Editing a nanobody against a plant SHSP domain

A glutamine at the end of a beta strand stood out in this site, as a polar side chain reached by several of the nanobody's framework and CDR2 residues. It belonged to the target, an SHSP (small heat shock protein) domain-containing protein from fabids.

Target sequence: MELGWWESAAGNVGPIVGAMDIGESDDAYLFRVSLLGVSRDEKDFSCDIDPDGTVFIKGVTTTGENTVCKHSQIFRMQTRNLCPPGHFSITFQLPGPVDHQQFKGNFGIDGMLEGIVKKRLS

Starting nanobody: QVQLVESGGGLVQAGGSLRLSCAASGSGSDIELMGWYRQAPGKQREVVATSNMKGFNFYADSVKGRFTISRDNDKNTVDLQMNNLKPEDTADYYCRAFIENDDDDIESYWGQGTQVTVSS

A model of the two together, with the target as the first chain:
């Protein structure tokens, strides 16, 4: 039995750019940031972390266009409730200082940026 | 030139309340992140609470449920309502703001601090 619509129905209803959660273990911080509608092209996206634990995310949203060309058709968009196209930045503070050289990040096709960074020992 | 001015510190008995306020002036750009940090004598600075311009508020575990951060983006102010204060909340409290400069770099600025003393 095929359940193809379940895969499409599992997504978010609309764009929430910058909603986030922060987690902490004994030796690391985890953060997850919703970046649905954000270009994952390497030239369009950056995530930087300072040693004091401040995270800087910069990117480009590609939703909210007036027209969309898809499958050799031009669609004039009748609504634009998704995030407008353009540059954005998101800045937030982790609970403490970090070893920014021990950072692992993944920005997946589901629009979730996940980062794990080791705490800096004082 | 960006300036951050804190107010509201003082001496209070345990269980009491204080409200800190910080106003930023001289910024030509939206403020990406504003928040409160504290430093007790002999300790490293630690984050207390922050509010970013997307409405995400963060609280240190030690203050959750007791402190409330609120931000007014029109006035560029951030307030910290501190309830049920404990002696371990005694520290210098600093306002910090992160602001995008003309080169799209984000720089931070600190206030001069306001002292909070909680007596037992």
């Amino acid at each position: 039995m095929e359940l193809g619509w379940w895969e499409s129905a599992a997504g978010n209803v609309g764009p929430i750019v910058g909603a986030m959660d922060i987690g902490e273990s004994d030796d690391a911080y985890l953060f997850r940031v919703s970046l649905l509608g954000v270009s994952r092209d390497e030239k369009d996206f950056s995530c930087d972390i300072d040693p004091d634990g401040t995270v800087f995310i910069k990117g480009v949203t590609t939703t909210g266009e007036n027209t969309v060309c898809k499958h050799s058709q031009i669609f004039r968009m009748q609504t634009r409730n998704l995030c407008p196209p353009g540059h954005f930045s998101i800045t937030f503070q982790l609970p403490g200082p970090v070893d920014h050289q021990q950072f692992k990040g993944n920005f997946g096709i589901d629009g979730m940026l996940e980062g794990i960074v080791k705490k800096r020992l004082s | 030139q960006v300036q951050l001015v804190e107010s509201g510190g003082g001496l209070v008995q345990a269980g009491g309340s204080l409200r800190l306020s910080c106003a930023a002036s001289g910024s030509g750009s939206d403020i990406e992140l504003m928040g409160w940090y504290r430093q007790a004598p002999g300790k490293q600075r630690e984050v207390v609470a922050t509010s970013n311009m997307k409405g995400f508020n963060f609280y240190a575990d030690s203050v959750k449920g007791r402190f409330t951060i609120s931000r007014d983006n029109d006035k560029n102010t951030v307030d910290l309502q501190m309830n049920n204060l404990k002696p371990e909340d005694t520290a210098d409290y600093y306002c910090r703001a992160f602001i995008e400069n003309d080169d799209d770099d984000i720089e931070s600025y600190w206030g001069q601090g306001t002292q909070v003393t909680v007596s037992s």

Every complex here was a model, and every binding outcome was predicted from those models rather than measured. Numbering runs sequentially along each chain, without an antibody scheme. A script chose the replacements, all in the binder, and each round was made on and compared with the incumbent, the best design up to then.

Round 1. N52V changed a CDR2 asparagine that hydrogen-bonded to the backbone of target T91. Computed binding fell sharply, and the variant had no reliable docked pose. Valine cannot hydrogen-bond through its side chain, so it probably left a backbone group on the target strand unpartnered and removed an anchor for the loop.

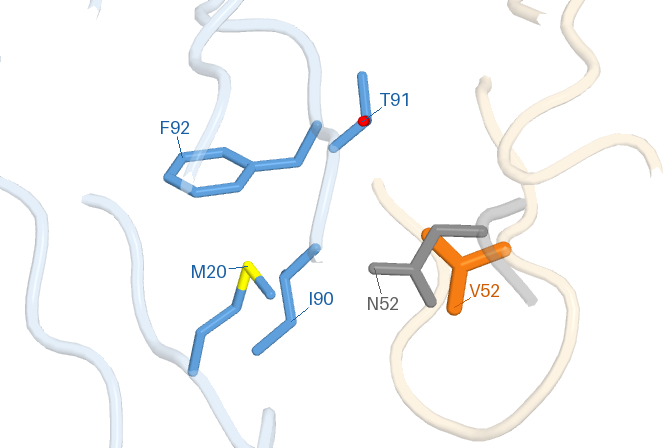
N52V overlaid on the earlier pose near target M20, I90, T91 and F92, with the old side chain gray, the new one orange and the target blue. In every panel, a dashed line is a polar contact in that particular model; only those that persist from model to model count as bonds in the text.

Round 2. E32Y+F58Y+R96H touched all three CDRs. E32 had hydrogen-bonded to target S89, F58 had rested on target P95, and R96 had formed a salt bridge with target D52. The combination was expected to hurt badly, and no convincing complex emerged. Histidine is shorter than arginine and mostly neutral, making loss of the salt bridge a plausible cause, though either tyrosine could have contributed.

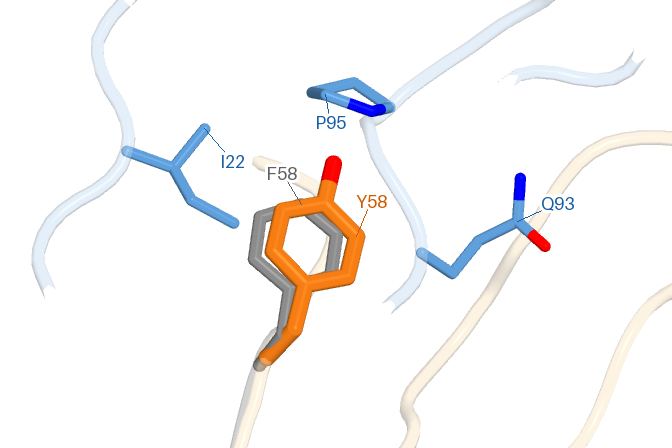
F58Y overlaid on the earlier pose, with target I22, Q93 and P95.

Round 3. T50S removed a methyl group from a CDR2 threonine that lay against target Q93. Computed binding went far down, leaving the nanobody without a dependable placement. Serine keeps the hydroxyl, so the methyl presumably mattered, either by filling space beside the glutamine or by stiffening the binder's own strand.

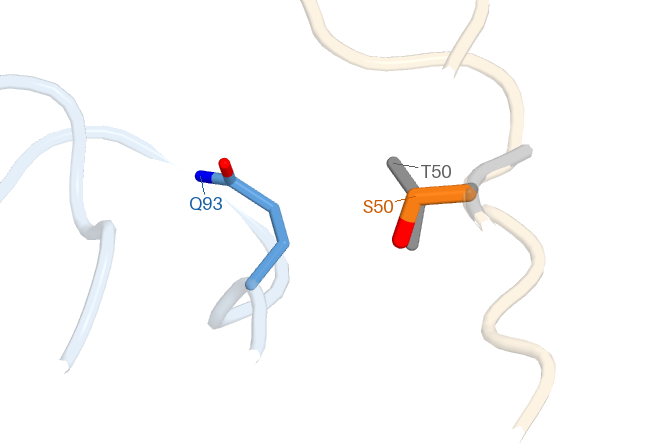
T50S beside target Q93.

Round 4. F56V+F98W replaced two phenylalanines. The binder's F56, in CDR2, had covered target M20 and I22, while F98, in CDR3, had contacted target T54, F56 and T91. A large drop in computed binding followed, with no credible pose. Valine may have been too short for its hydrophobic patch, or tryptophan too broad for its space; the pair could not separate these possibilities.

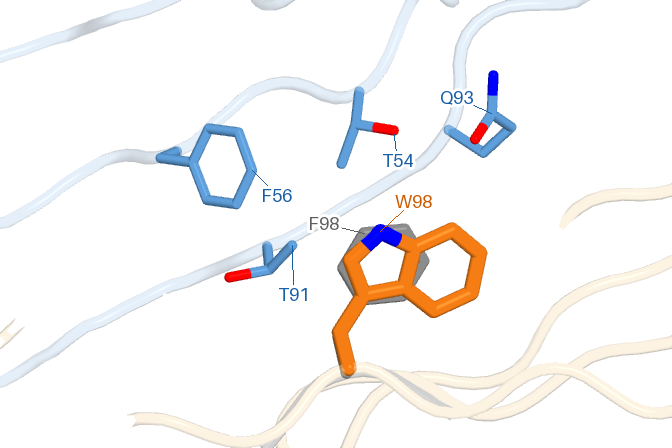
F98W with target T54, F56, T91 and Q93.

Round 5. F58S took away the CDR2 ring that sat on target P95. This was expected to help, and the variant became the incumbent. S58 hydrogen-bonded to the backbone of target Q93. Elsewhere, binder E32 settled against target S89, binder F56 reached target F92, and binder K64 formed a salt bridge with target E24. Packing was lost between binder Y37, V47 and K54 and target Q93, P95 and I90, respectively. Such scattered changes suggested that a smaller side chain let the interface reseat.

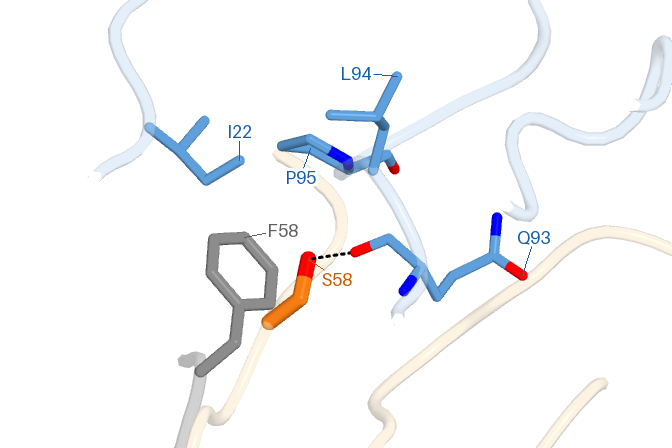
F58S with target I22, Q93, L94 and P95.

Round 6. E32L+S58V exchanged two polar residues for aliphatic ones. E32 had touched and hydrogen-bonded to target S89, and S58 had bonded to the target Q93 backbone. Computed binding went up, and both replacements were carried forward. L32 lay across target S89 and T91, and V58 fitted against target I22, Q93 and P95. Binder E100 picked up a hydrogen bond to target S89 and binder I106 packed against target K58, while the binder's K64 lost its salt bridge. Added nonpolar contact probably outweighed the lost polar bonds, though neither replacement could be credited alone.

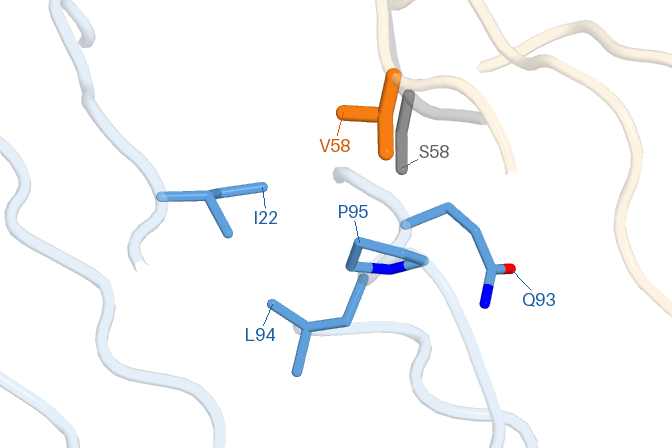
S58V with target I22, Q93, L94 and P95.

Round 7. L33G stripped the side chain from a CDR1 leucine that contacted target T91 and F92. It was expected to hurt severely, and the model found no trustworthy binding arrangement. Glycine likely left a hollow over the middle of the target strand and may also have loosened the loop.

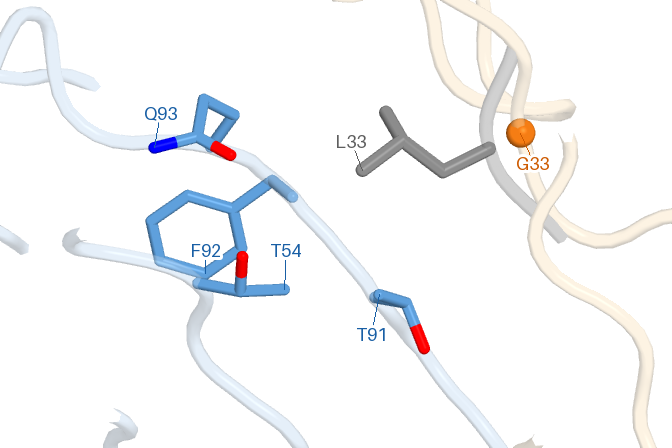
L33G overlaid on the earlier pose, with target T54, T91, F92 and Q93.

Round 8. T50S+D105M+I106D altered the threonine beside target Q93 and two CDR3 residues. D105 had only grazed target K58, whereas I106 had leaned on target F56 and K58. Computed binding dropped steeply, and no pose was well supported. T50S had already been damaging alone, so little could be learned about the other two, although aspartate would be a poor partner for an aromatic face.

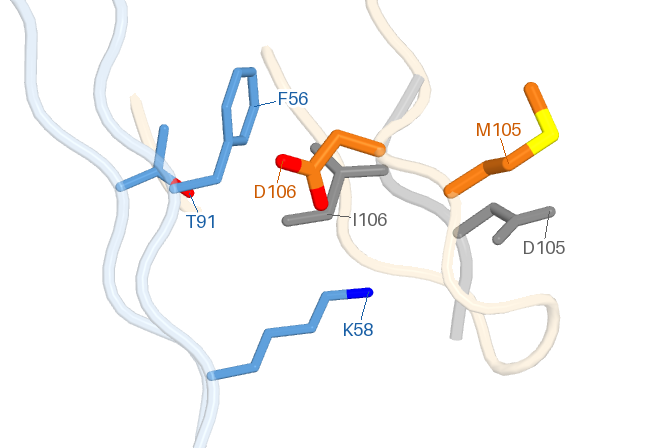
I106D+D105M overlaid on the earlier pose, with target F56, K58 and T91.

Round 9. T50V+E100S replaced the threonine against target Q93 and the CDR3 glutamate bonded to target S89. The pair was expected to hurt greatly. The nanobody docked differently, with V50 on target P95 and S100 making no lasting contact. Valine keeps threonine's shape without its hydroxyl, so with round 3 this hinted that position 50 needed both features. The lost acid at 100 was an equally possible cause.

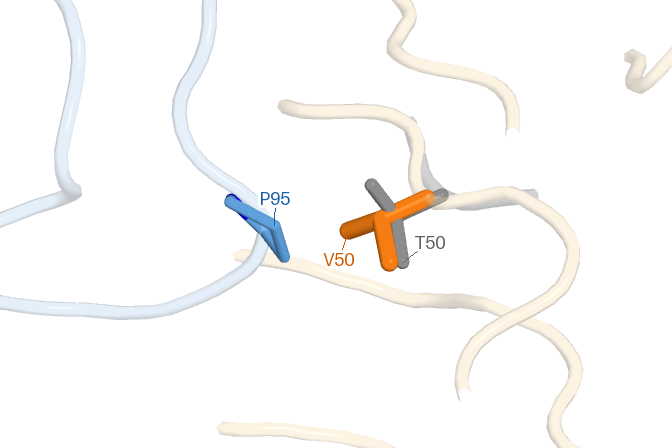
T50V near target P95, with the old binder overlaid on the new pose.

Round 10. E100D shortened that same glutamate, the partner of target S89, by one methylene. Computed binding stayed about level, and the incumbent kept its place. D100 still hydrogen-bonded to the serine, suggesting that the loop could present a carboxylate from either length of side chain.

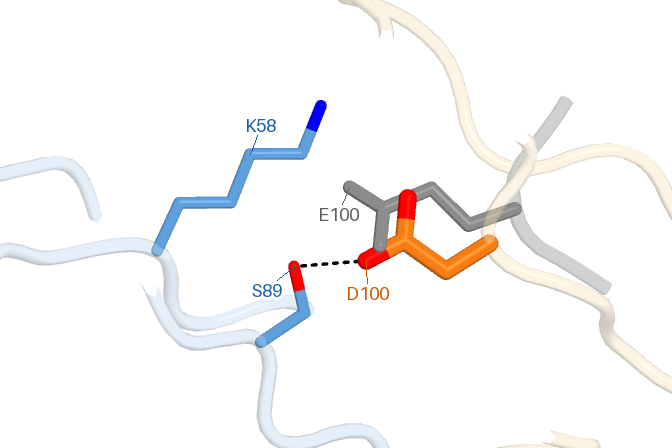
E100D with target K58 and S89.

Round 11. L33H+I106Y put polar rings in place of the leucine on target T91 and F92 and the isoleucine on target F56 and K58. Down went computed binding, by a wide margin, and the complex could not be placed with confidence. Both sites may have preferred aliphatic shapes to flat rings, but either replacement could have caused the loss.

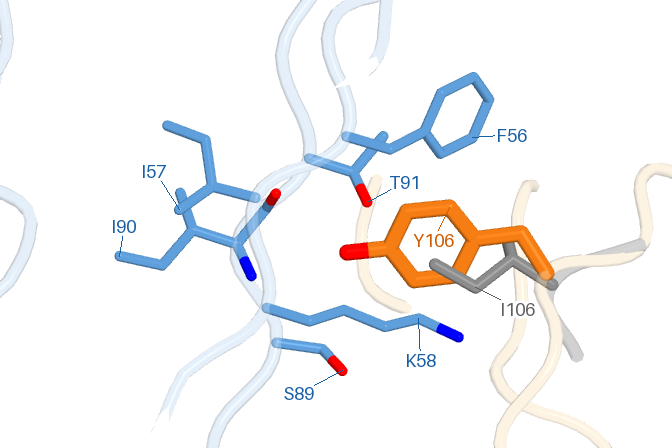
I106Y overlaid on the earlier pose, with target F56, K58, S89 and T91.

Round 12. L32F+L33N changed the neighboring CDR1 leucines, which together spanned target S89, T91 and F92. This was expected to do substantial harm, and it yielded no reliable pose. Asparagine is close to leucine in size but polar. Alongside the glycine and histidine variants, that pointed to a need for nonpolar bulk at 33, although crowding by F32 could not be excluded.

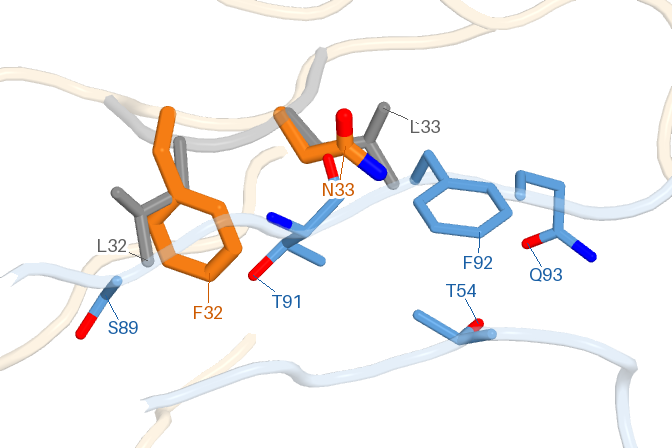
L33N+L32F overlaid on the earlier pose, with target S89, T91, F92 and Q93.

Round 13. M53K+F98L paired a CDR2 methionine that had no persistent target contact with the phenylalanine on target T54 and F56. Computed binding was much lower, and the docking was uncertain. Leucine would give up the ring-to-ring contact with target F56, which seemed the likelier explanation, but lysine might also have disturbed CDR2.

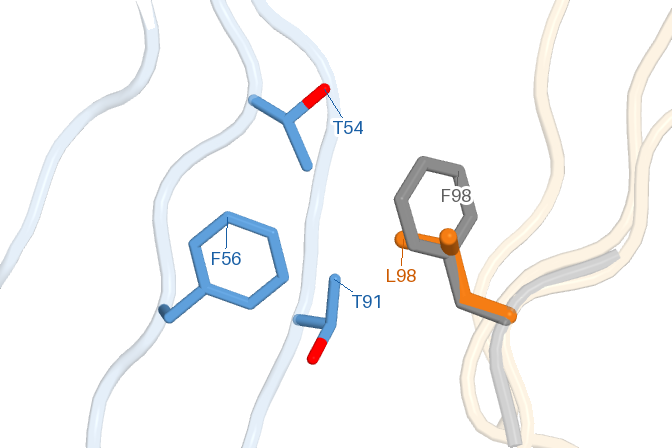
F98L overlaid on the earlier pose, with target T54, F56 and T91.

Round 14. V58M+R96F+I106Y replaced the valine against target I22, Q93 and P95, the arginine paired with target D52, and the isoleucine on target F56 and K58. Together they were expected to hurt heavily. In an altered pose, M58 still met target Q93 and P95, but F96 lay on target P97 and Y106 on target P51 and R120. Losing the salt bridge and enlarging 106 may have dislodged CDR3, and its new contacts evidently did not compensate.

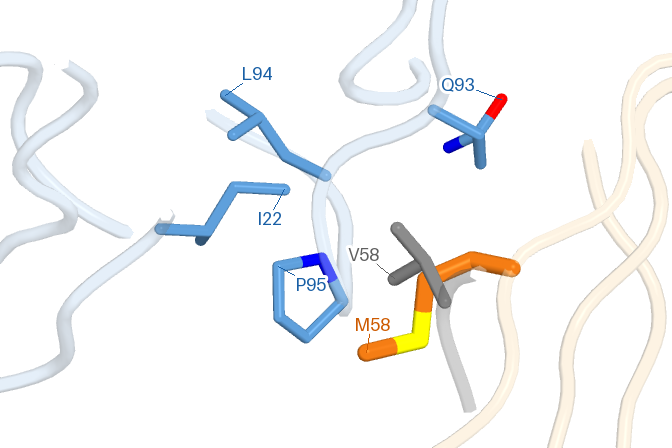
V58M with target I22, Q93, L94 and P95.

Round 15. F56L+F98V made both binder phenylalanines aliphatic. F56 by then covered target M20, D21, I22 and F92, and F98 contacted target T54 and F56. Computed binding plunged, with no believable complex. Both replacements were still hydrophobic, so the size or flatness of at least one ring probably mattered.

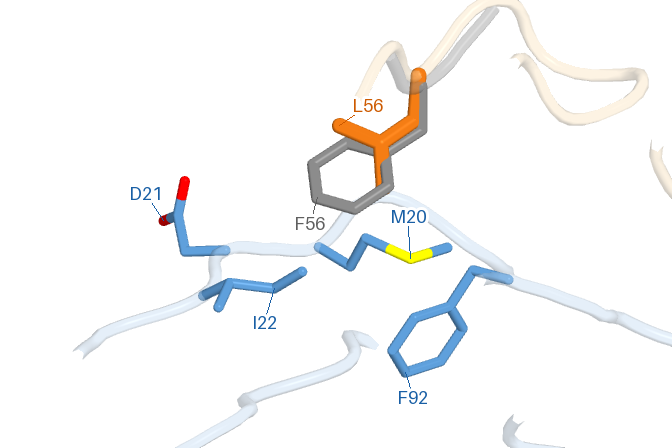
F56L overlaid on the earlier pose, with target M20, D21, I22 and F92.

Round 16. I106A trimmed the isoleucine resting on target F56 and K58. Computed binding went down, though less drastically than in the preceding round. A106 kept contact with target F56 but no longer reached target K58, which formed a salt bridge with binder D105. Packing along the lysine's hydrocarbon stem was apparently worth more than that charge pair.

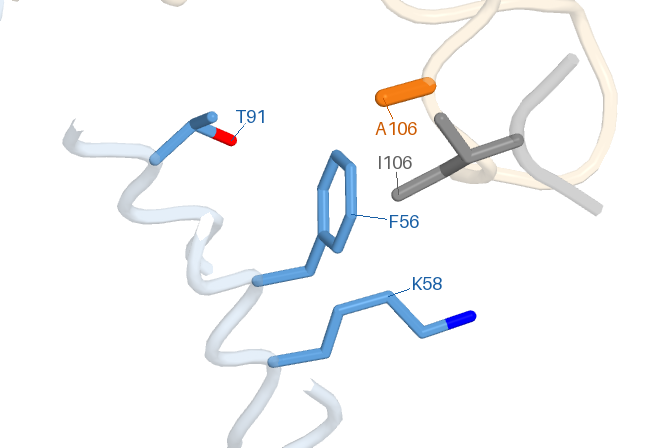
I106A with target F56, K58 and T91.

Round 17. S29L+K54Q+D104R made one replacement in each CDR. S29 had no stable target contact, K54 only brushed target P15, and D104 used its backbone to hydrogen-bond with target K58. The set was expected to help, and it became the incumbent. Q54 packed against target I90, and R104 kept the backbone bond while adding contact with target H87. L29 stayed off the target, and binder V58 lost touch with target I22. The new packing at 54 and 104 could explain the gain, but no replacement was isolated.

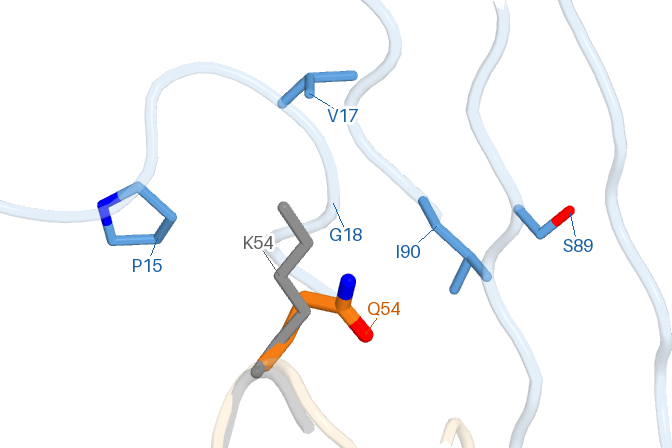
K54Q with target P15, V17, G18, S89 and I90.

The round 17 design was the best overall, with a confidently modeled interface and computed binding far above the start. It carried S29L+E32L+K54Q+F58V+D104R.

Final nanobody: QVQLVESGGGLVQAGGSLRLSCAASGSGLDILLMGWYRQAPGKQREVVATSNMQGFNVYADSVKGRFTISRDNDKNTVDLQMNNLKPEDTADYYCRAFIENDDRDIESYWGQGTQVTVSS

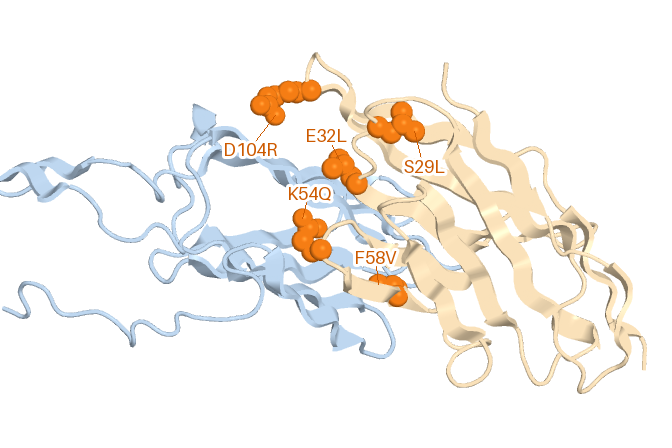
The whole final complex, with the target pale blue, the binder pale orange and the side chains that differ from the start as orange spheres.

The predictions favored a binder that covered the target strand from S89 to Q93 with closely fitted side chains. Single replacements gave the clearest support to an asparagine at binder 52 for the target T91 backbone, threonine at 50 beside target Q93, leucine at 33 over target T91 and F92, and isoleucine at 106 on target F56 and K58. At 58, near target Q93 and P95, something smaller than phenylalanine was preferred, and either acid served at 100 for target S89.

With less certainty, because they changed only in combinations, the models favored phenylalanines at binder 56 and 98 for the patches around target M20 and F56, arginine at 96 for target D52, and leucine, glutamine and arginine at 32, 54 and 104. Binder Y37 and V47 also contacted target Q93 but were never varied. The predictions argued against shrinking 33, 50 or 106 and against losing the hydrogen bond at 52, and, more tentatively, against polar residues at 33, tyrosine at 106, or giving up either phenylalanine or the salt bridge.